# A nanobody against the helical face of a copper-binding bundle

The surface covered by the nanobody lay along the helices of a four-helix bundle copper-binding protein from Lewinellaceae. It consisted of a strip of aliphatic side chains, with a proline near one end and charged residues around its margins. All structures and binding outcomes described here were computational predictions, and none was measured experimentally.

Target sequence: MPAPITPAYTEYLVRCRACLGMCRHCLEETTPEEACHESLPDVILALEVATILIELRSEEAYDKLRSCAEACAFSATNWEEYAHPFTRQCASACRMVFDYWCANADTISTIC

Starting nanobody sequence: EVQLVESGGGLVQAGGSLRLSCVASGIISIHRVLAWYRQPPGNERDWVATINSRRAMYADSVKGRFTVSRDNAKNTLYLQMNSLEPEDTATYYCWDTDRKIWGQGTLVTVSS

Computed backbone of the complex, before any changes:
């Protein structure tokens, strides 16, 4: 019998889904000349895979979520000073994923 | 409006290879995230691989044996399956992550 999704992973799903929606919107509303376009598809991919694996209760979920959080932090850092409102909103959503990971991950995460 | 059609399934002996195709009708963005899932007989649907415009992620069980690729000019997603094992027997589904639509599936049977 599969275990229920934990409260922490439920909160990850909420944040990852919100971030995913924002990143997709940003990708649609910006042009390839925007700096965010280079990394948005990779962040979207990481978010998609992390949410899939949490929903499936996969043993891979923790490692993929950690990698996703790291990608979110890297991208948020690159985007936070960008003037475009969609890019700043996307950076904020990505920052929330990373910050929640840092506050709630077990002791094995060293990037916080 | 958008439909996904999988093909290329069949019966193959263990150790063999098979290539699946998923043809999409309608508009496919170059940033579209597409995925392969599989459903073994009597089991739940499981994630196989996800690809964006330039990178792919794989389940650990297929990494090194399966390769996902896409041909955007033909609106086609491919799954090259090598070194097939009986555990790979499943109906394989194409998934459009953005539009949340499934293909109808193509059956792969790997005999010992």
């Amino acid at each position: 019998m599969p275990a229920p999704i934990t409260p922490a992973y439920t909160e990850y799903l909420v944040r990852c889904r919100a971030c995913l929606g924002m990143c997709r919107h940003c990708l649609e509303e910006t042009t390839p000349e925007e700096a965010c376009h280079e990394s948005l598809p990779d962040v979207i991919l990481a978010l998609e895979v992390a949410t899939i694996l949490i929903e499936l209760r996969s043993e891979e979920a923790y490692d993929k979520l950690r990698s996703c959080a790291e990608a979110c932090a890297f991208s948020a850092t690159n985007w936070e000073e960008y003037a475009h409102p969609f890019t700043r909103q996307c950076a904020s959503a990505c920052r929330m994923v990373f910050d929640y990971w840092c506050a709630n991950a077990d002791t094995i995460s060293t990037i916080c | 409006e958008v439909q996904l059609v999988e093909s290329g399934g069949g019966l193959v002996q263990a150790g063999g290879s098979l290539r699946l195709s998923c043809v999409a009708s309608g508009i496919i963005s170059i940033h579209r995230v597409l995925a392969w899932y599989r459903q073994p007989p009597g089991n739940e649907r499981d994630w196989v691989a996800t690809i964006n415009s330039r990178r792919a992620m794989y389940a650990d069980s297929v990494k090194g044996r399966f390769t996902v690729s896409r041909d955007n000019a033909k609106n086609t997603l491919y799954l090259q399956m090598n070194s097939l094992e009986p555990e790979d027997t499943a109906t394989y589904y194409c998934w459009d992550t953005d539009r949340k639509i499934w293909g109808q599936g193509t059956l792969v049977t790997v005999s010992s």

Residues were numbered sequentially along each chain, without an antibody numbering scheme. At the start, binder Y37, W47, T50 and M57 covered the hydrophobic strip of target L45, V49, I52 and L53. In CDR2, N52, R54 and R55 met target E38, P41 and D42, while CDR1 and CDR3 reached target R24, L27 and E48. A script chose the swaps, and each variant was compared with the reference, the best design up to that point.

## CDR2 and the edge of the hydrophobic strip

A56S left predicted binding essentially unchanged and was not kept. The alanine had no stable contact, and the serine only grazed target L45. The nanobody shifted, however: its N52 gained a hydrogen bond to target E48, and R54 and R55 settled against target L27 and P41. These gains may have been offset as binder H31 lost its packing against L27, and Y37 and W47 theirs against target I52.

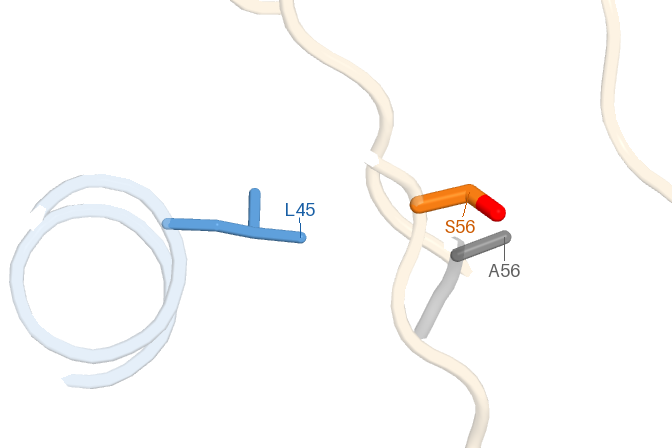
A56S beside target L45, with the old side chain in gray, the new one in orange and the target in blue. Each close-up shows one of several predicted models, with close polar atoms joined by dashes; the text counts only contacts that most of the models share.

S53Y+R55S was predicted to boost binding and became the reference. Binder S53 had only brushed target P41, whereas the tyrosine rested against it, a common pairing of aromatic and proline rings. At position 55, a serine hydrogen bond to target D42 replaced the arginine's salt bridge and packing, and binder N52 ceased to pack against target L45. Better coverage of the proline was a plausible source of the gain, although this variant did not separate the swaps.

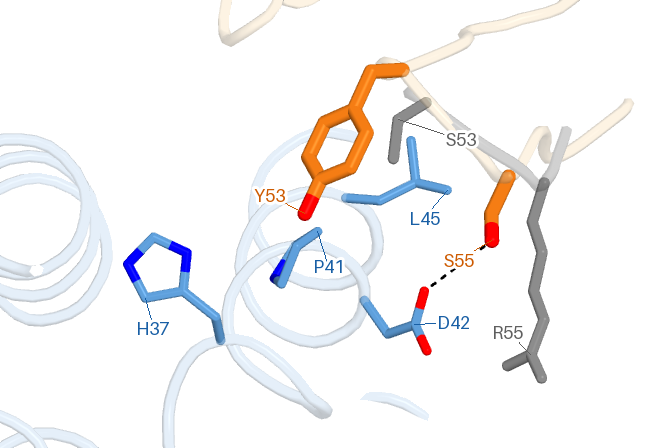
S53Y+R55S with target H37, P41, D42 and L45.

Y58L made no appreciable difference in silico, and the tyrosine stayed. It had skimmed target E60 and K64, while the leucine skimmed only K64. This peripheral position apparently did not require an aromatic ring.

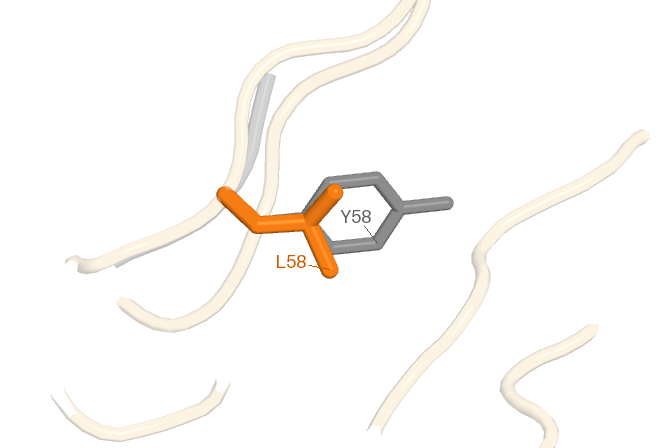
Y58L, with no target residue near enough to be drawn.

With A56F, the modelled interaction became much weaker, and the swap was discarded. Alanine had been in marginal contact with target L45, but the phenylalanine variant could not be placed confidently on the target. Since serine had been tolerated, the likeliest reading was that only a small side chain fitted here.

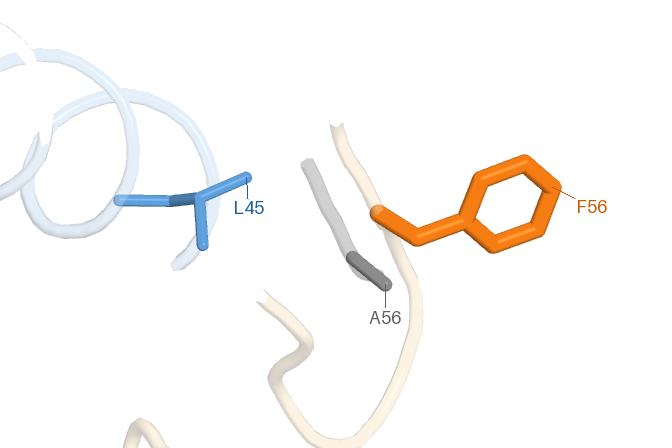
A56F beside target L45.

Y58F+R99E outperformed the reference in silico, and both swaps were carried forward. Like the tyrosine, F58 lay at the fringe of target E60 and K64, and position 99 in CDR3 had no lasting contact before or after. Elsewhere, binder R54 came to lean on target P41. The pair removed a hydroxyl and reversed a charge, but contacts at the swapped positions did not explain the gain, and neither swap could be credited alone.

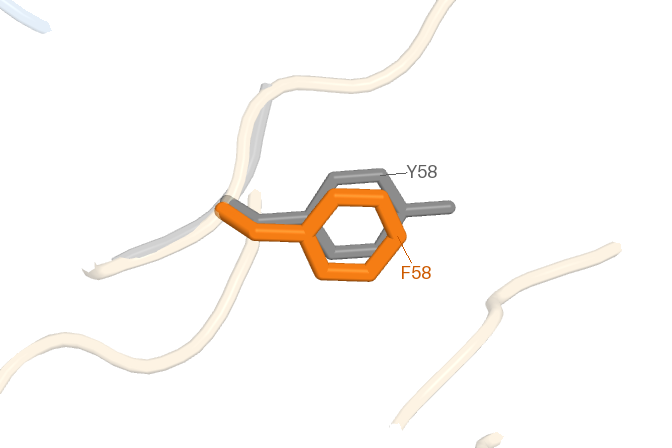
Y58F, with no target residue within drawing range.

F58E brought a large predicted loss and was rejected. The glutamate lost the light contact with target E60 and K64. Binder Y37 and T50 also stopped packing against target I52 and V49, although binder Y53 picked up target L27. Repulsion from E60 may have disturbed the fit along the strip, which would agree with the tolerance of uncharged tyrosine, leucine and phenylalanine here.

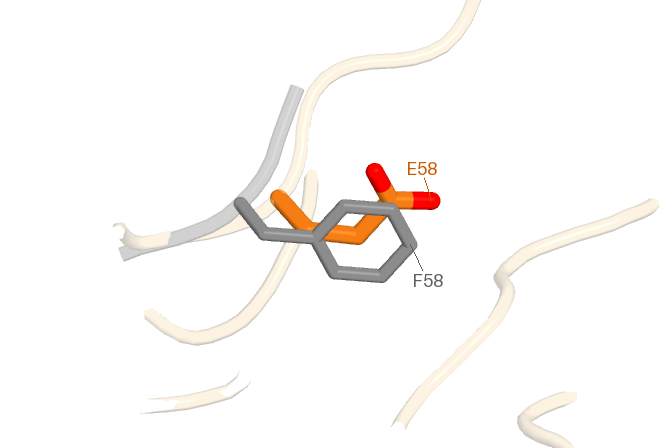
F58E, with no target residue close enough to appear.

S55Y was predicted to diminish binding sharply, so serine remained. The reference had a hydrogen bond from S55 to target D42, whereas the variant had no reliable binding geometry. Size alone was an unlikely cause, because arginine had occupied this position at the start. A rigid ring may have been harder to accommodate than a short or flexible polar side chain.

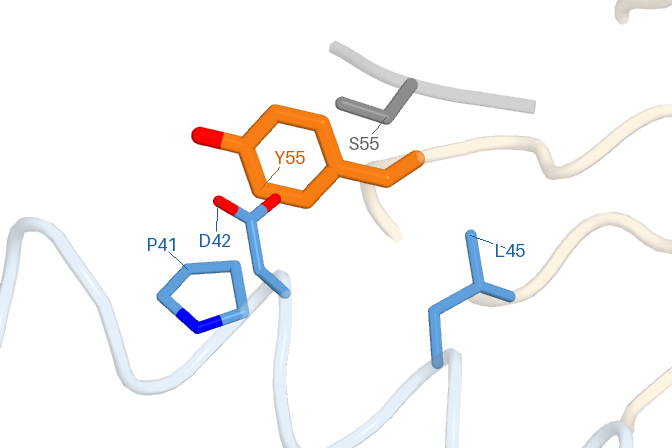
S55Y with target P41, D42 and L45.

M57I strengthened the modelled interaction and was adopted into the reference. Isoleucine lay against the same target residues as methionine, namely L45, V49 and K64, and in CDR3, T97 gained a hydrogen bond to target E48. As the only swap, M57I accounted for the gain. Its branched, less flexible side chain may have fitted the aliphatic surface more snugly.

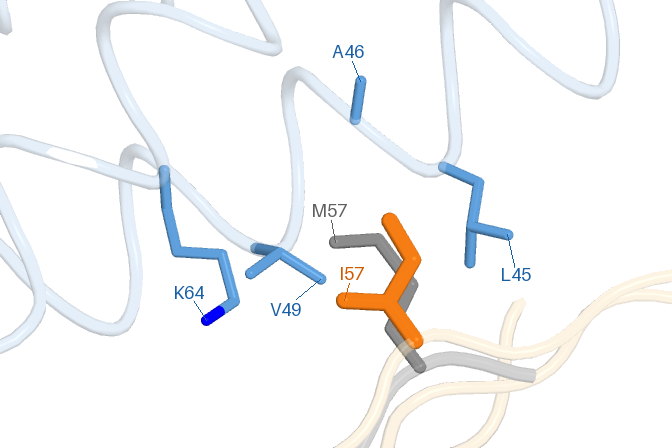
M57I with target L45, A46, V49 and K64.

## CDR1 and CDR2 around target P41

N52L underperformed by a wide margin in silico and was dropped. The asparagine had formed a hydrogen bond to the backbone of target P41, and with leucine no dependable pose emerged. Leucine is similar in size but its side chain cannot form hydrogen bonds, suggesting that the amide helped to locate CDR2 on the helix.

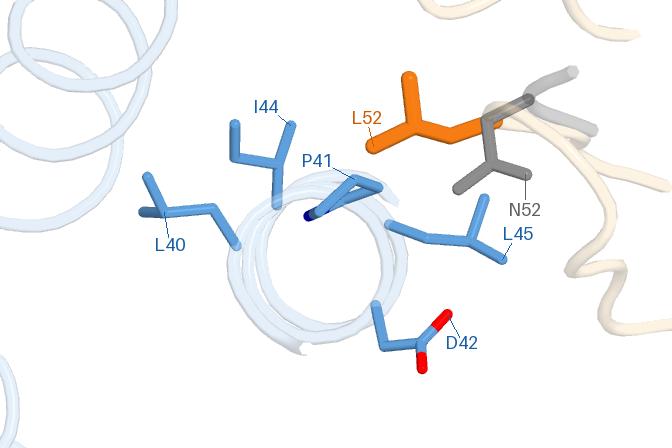
N52L laid onto the reference pose, with target L40, P41, D42, I44 and L45.

V33T+S55R gave a predicted loss, and neither swap was retained. In CDR1, threonine preserved the valine's packing against target E48 and added a hydrogen bond to it. R55 lay against target D42 without the serine's hydrogen bond, and binder R54 no longer rested on target P41. The new bond to E48 may not have repaid the cost of removing water from the polar groups, but this pair alone could not show which swap was responsible.

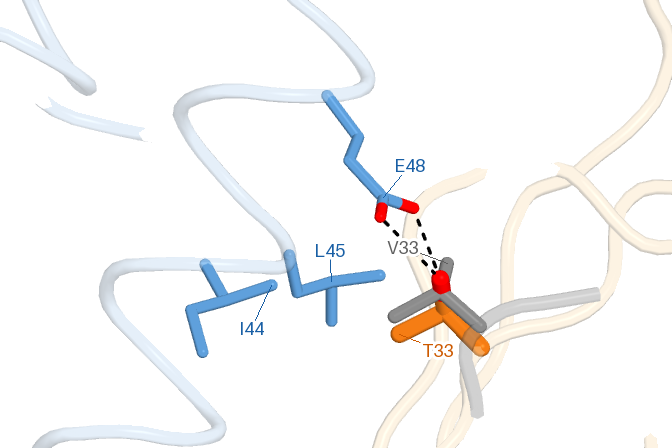
V33T with target I44, L45 and E48.

For L34M+N52L, computed binding fell steeply and the reference stood. Binder L34 in CDR1 had no persistent target contact, while N52L again removed the amide that bonded to the backbone of target P41. The variant's placement was uncertain. Because N52L alone had behaved similarly, the result showed only that L34M did not rescue it.

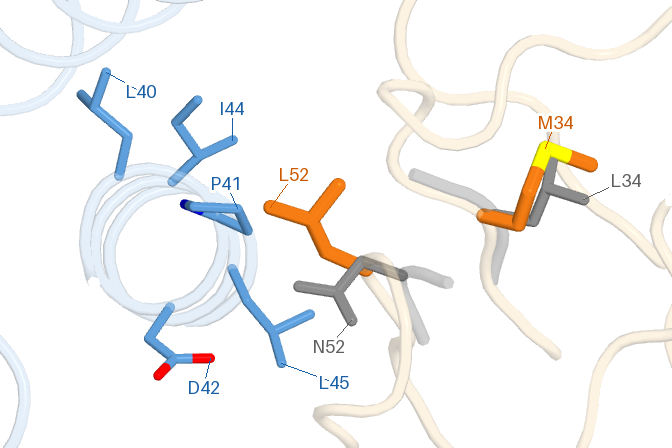
L34M+N52L laid onto the reference pose, with target L40, P41, D42, I44 and L45.

Y53N greatly weakened the modelled interaction and was set aside. It removed the ring that had covered target P41, and no convincing bound arrangement was found. This supported a role for the tyrosine, but lost packing was probably not the whole explanation, since the starting design had adopted a pose with serine here. Asparagine may itself have suited the loop poorly.

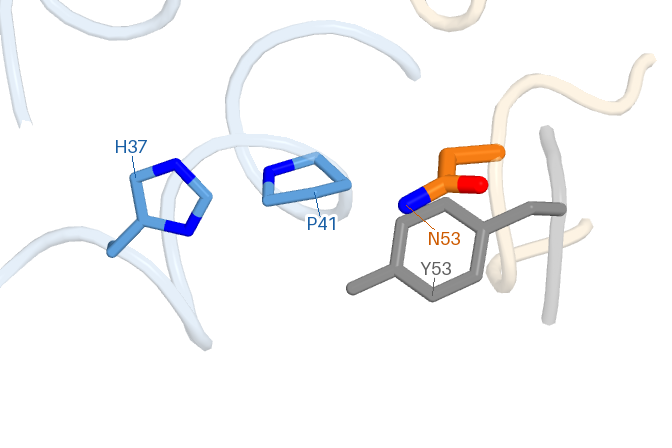
Y53N with target H37 and P41.

H31S+I57F was predicted to diminish binding and went no further. In CDR1, histidine had rested on target L27, which serine scarcely reached. F57 kept the isoleucine's contacts with target L45, V49 and K64. Binder N52 and T97 gained hydrogen bonds to target D42 and R24, respectively, while R54 lost its packing against target P41. Either reduced coverage of L27 or a poorer fit of the larger ring could have caused the loss.

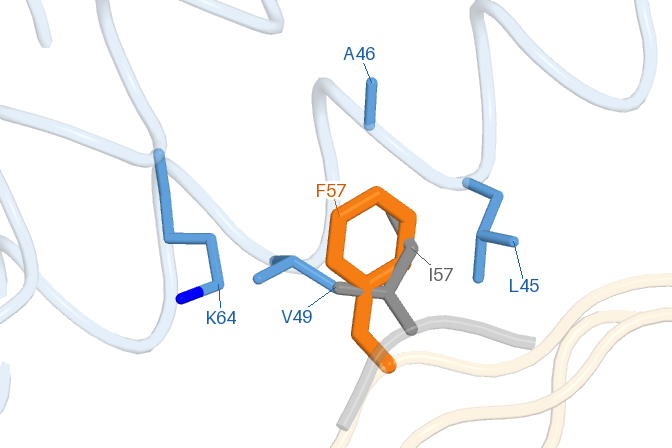
I57F with target L45, A46, V49 and K64.

S55R alone performed on a par with the reference in silico, so serine was kept. Arginine replaced the hydrogen bond to target D42 with packing and a salt bridge. Binder N52 also bonded to D42, and R54 gave up its packing against target P41. Serine and arginine thus seemed comparable partners for the aspartate. By inference, the loss with V33T+S55R had come from the threonine, alone or in combination.

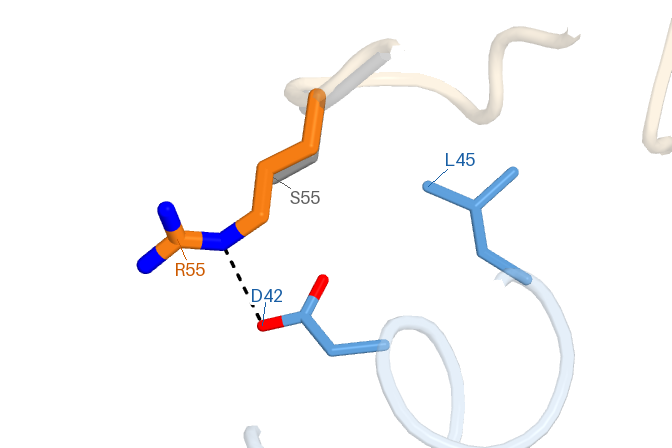
S55R with target D42 and L45.

## The CDR loops and the charged margins

N52F+D98Q produced a large predicted loss and was not pursued. The swaps removed the hydrogen bond from N52 to the backbone of target P41 and the salt bridge from D98, in CDR3, to target R24. The resulting pose was too uncertain for new contacts to be read. Another nonpolar residue at position 52 was the natural suspect, though a contribution from D98Q could not be excluded.

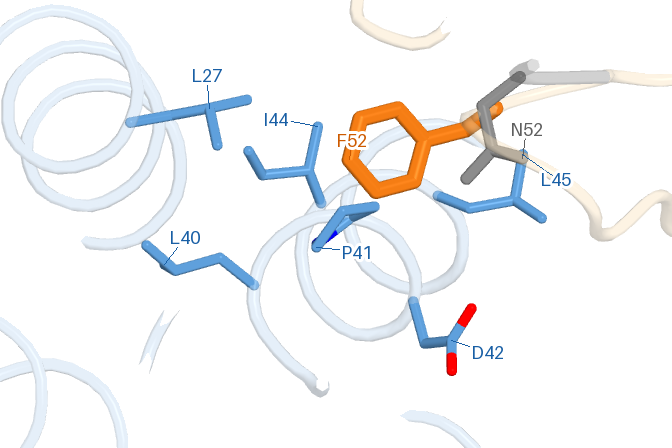
N52F laid onto the reference pose, with target L27, L40, P41, D42, I44 and L45.

A56S, now made on the updated reference, had no clear effect on modelled binding and was again left out. Both alanine and serine merely grazed target L45. Binder N52 gained a hydrogen bond to target D42, while R54 stopped leaning on target P41. The result reinforced the view that small size mattered more than polarity at position 56.

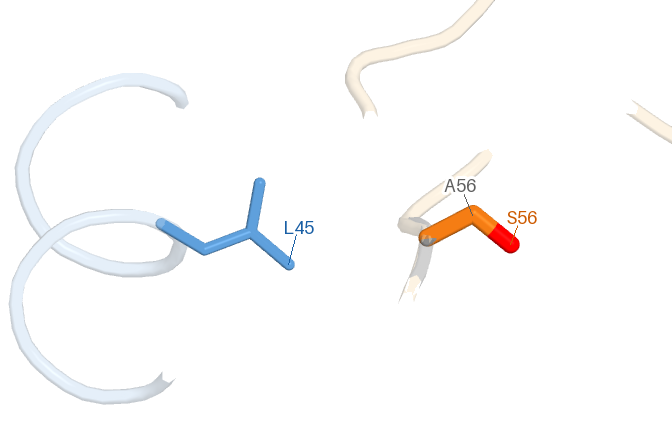
A56S next to target L45.

With T97P+D98Y, predicted binding held level, and the reference was unchanged. Proline kept the threonine's packing against target E48 but lost its hydrogen bond. Tyrosine exchanged the aspartate's salt bridge with target R24 for packing against that arginine, and removed a negative charge from the vicinity of E48. Reduced repulsion and new packing may have balanced the lost polar contacts.

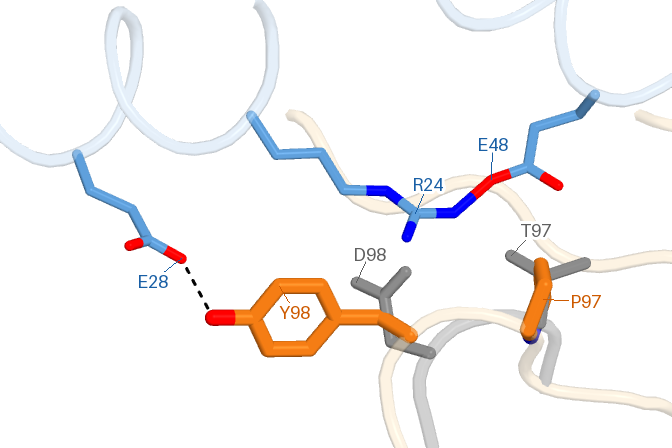
T97P+D98Y with target R24, E28 and E48.

H31I+S55Y made the modelled interaction far weaker and was rejected. In the reference, H31 had lain against target L27 and S55 had bonded to target D42, but the variant could not be positioned with confidence. S55Y alone had been enough for such a loss, so little could be concluded about isoleucine at position 31.

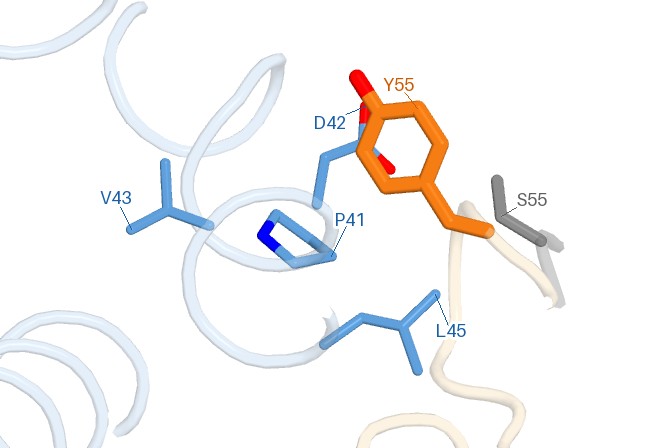
S55Y laid onto the reference pose, with target P41, D42, V43 and L45.

## The interface as a whole

The best design was the reference established by M57I, carrying S53Y+R55S+M57I+Y58F+R99E. It far outperformed the starting nanobody in silico, although its interface was predicted with only moderate confidence.

Final nanobody sequence: EVQLVESGGGLVQAGGSLRLSCVASGIISIHRVLAWYRQPPGNERDWVATINYRSAIFADSVKGRFTVSRDNAKNTLYLQMNSLEPEDTATYYCWDTDEKIWGQGTLVTVSS

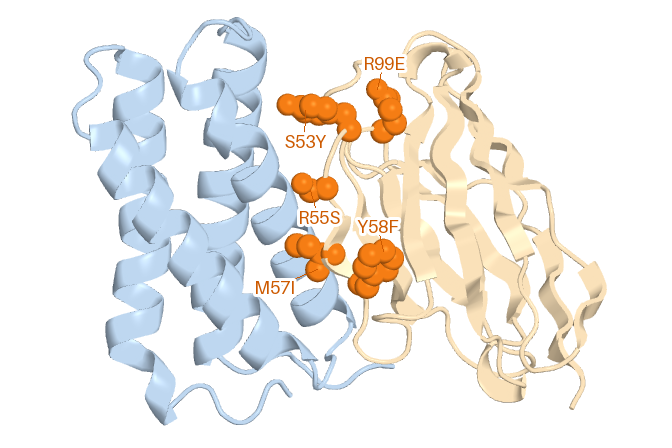
The final complex, with the target in pale blue, the binder in pale orange and the side chains that differ from the start as orange spheres.

The predictions favored a binder that combined nonpolar coverage of the helical strip with a close CDR2 fit around target P41 and D42. That fit involved asparagine at binder position 52 for the backbone hydrogen bond, tyrosine at 53 against the proline, and serine or arginine at 55 facing the aspartate. On the strip, isoleucine at 57 was preferred to methionine. Binder Y37, W47 and T50 completed the coverage, R54 engaged target E38, P41 and D42, and D60 paired with target K64, but none of these binder positions was varied.

At the edges, the predictions favored a small residue at binder position 56, an uncharged hydrophobic one at 58 and, by inference, valine over threonine at 33. Support for H31 and E99 came only from paired swaps, and CDR3 tolerated a joint change at 97 and 98. The clearest choices to avoid, by predicted binding, were a nonpolar replacement for N52, asparagine at 53, a bulky ring at 55 or 56, and a negative charge at 58 near target E60.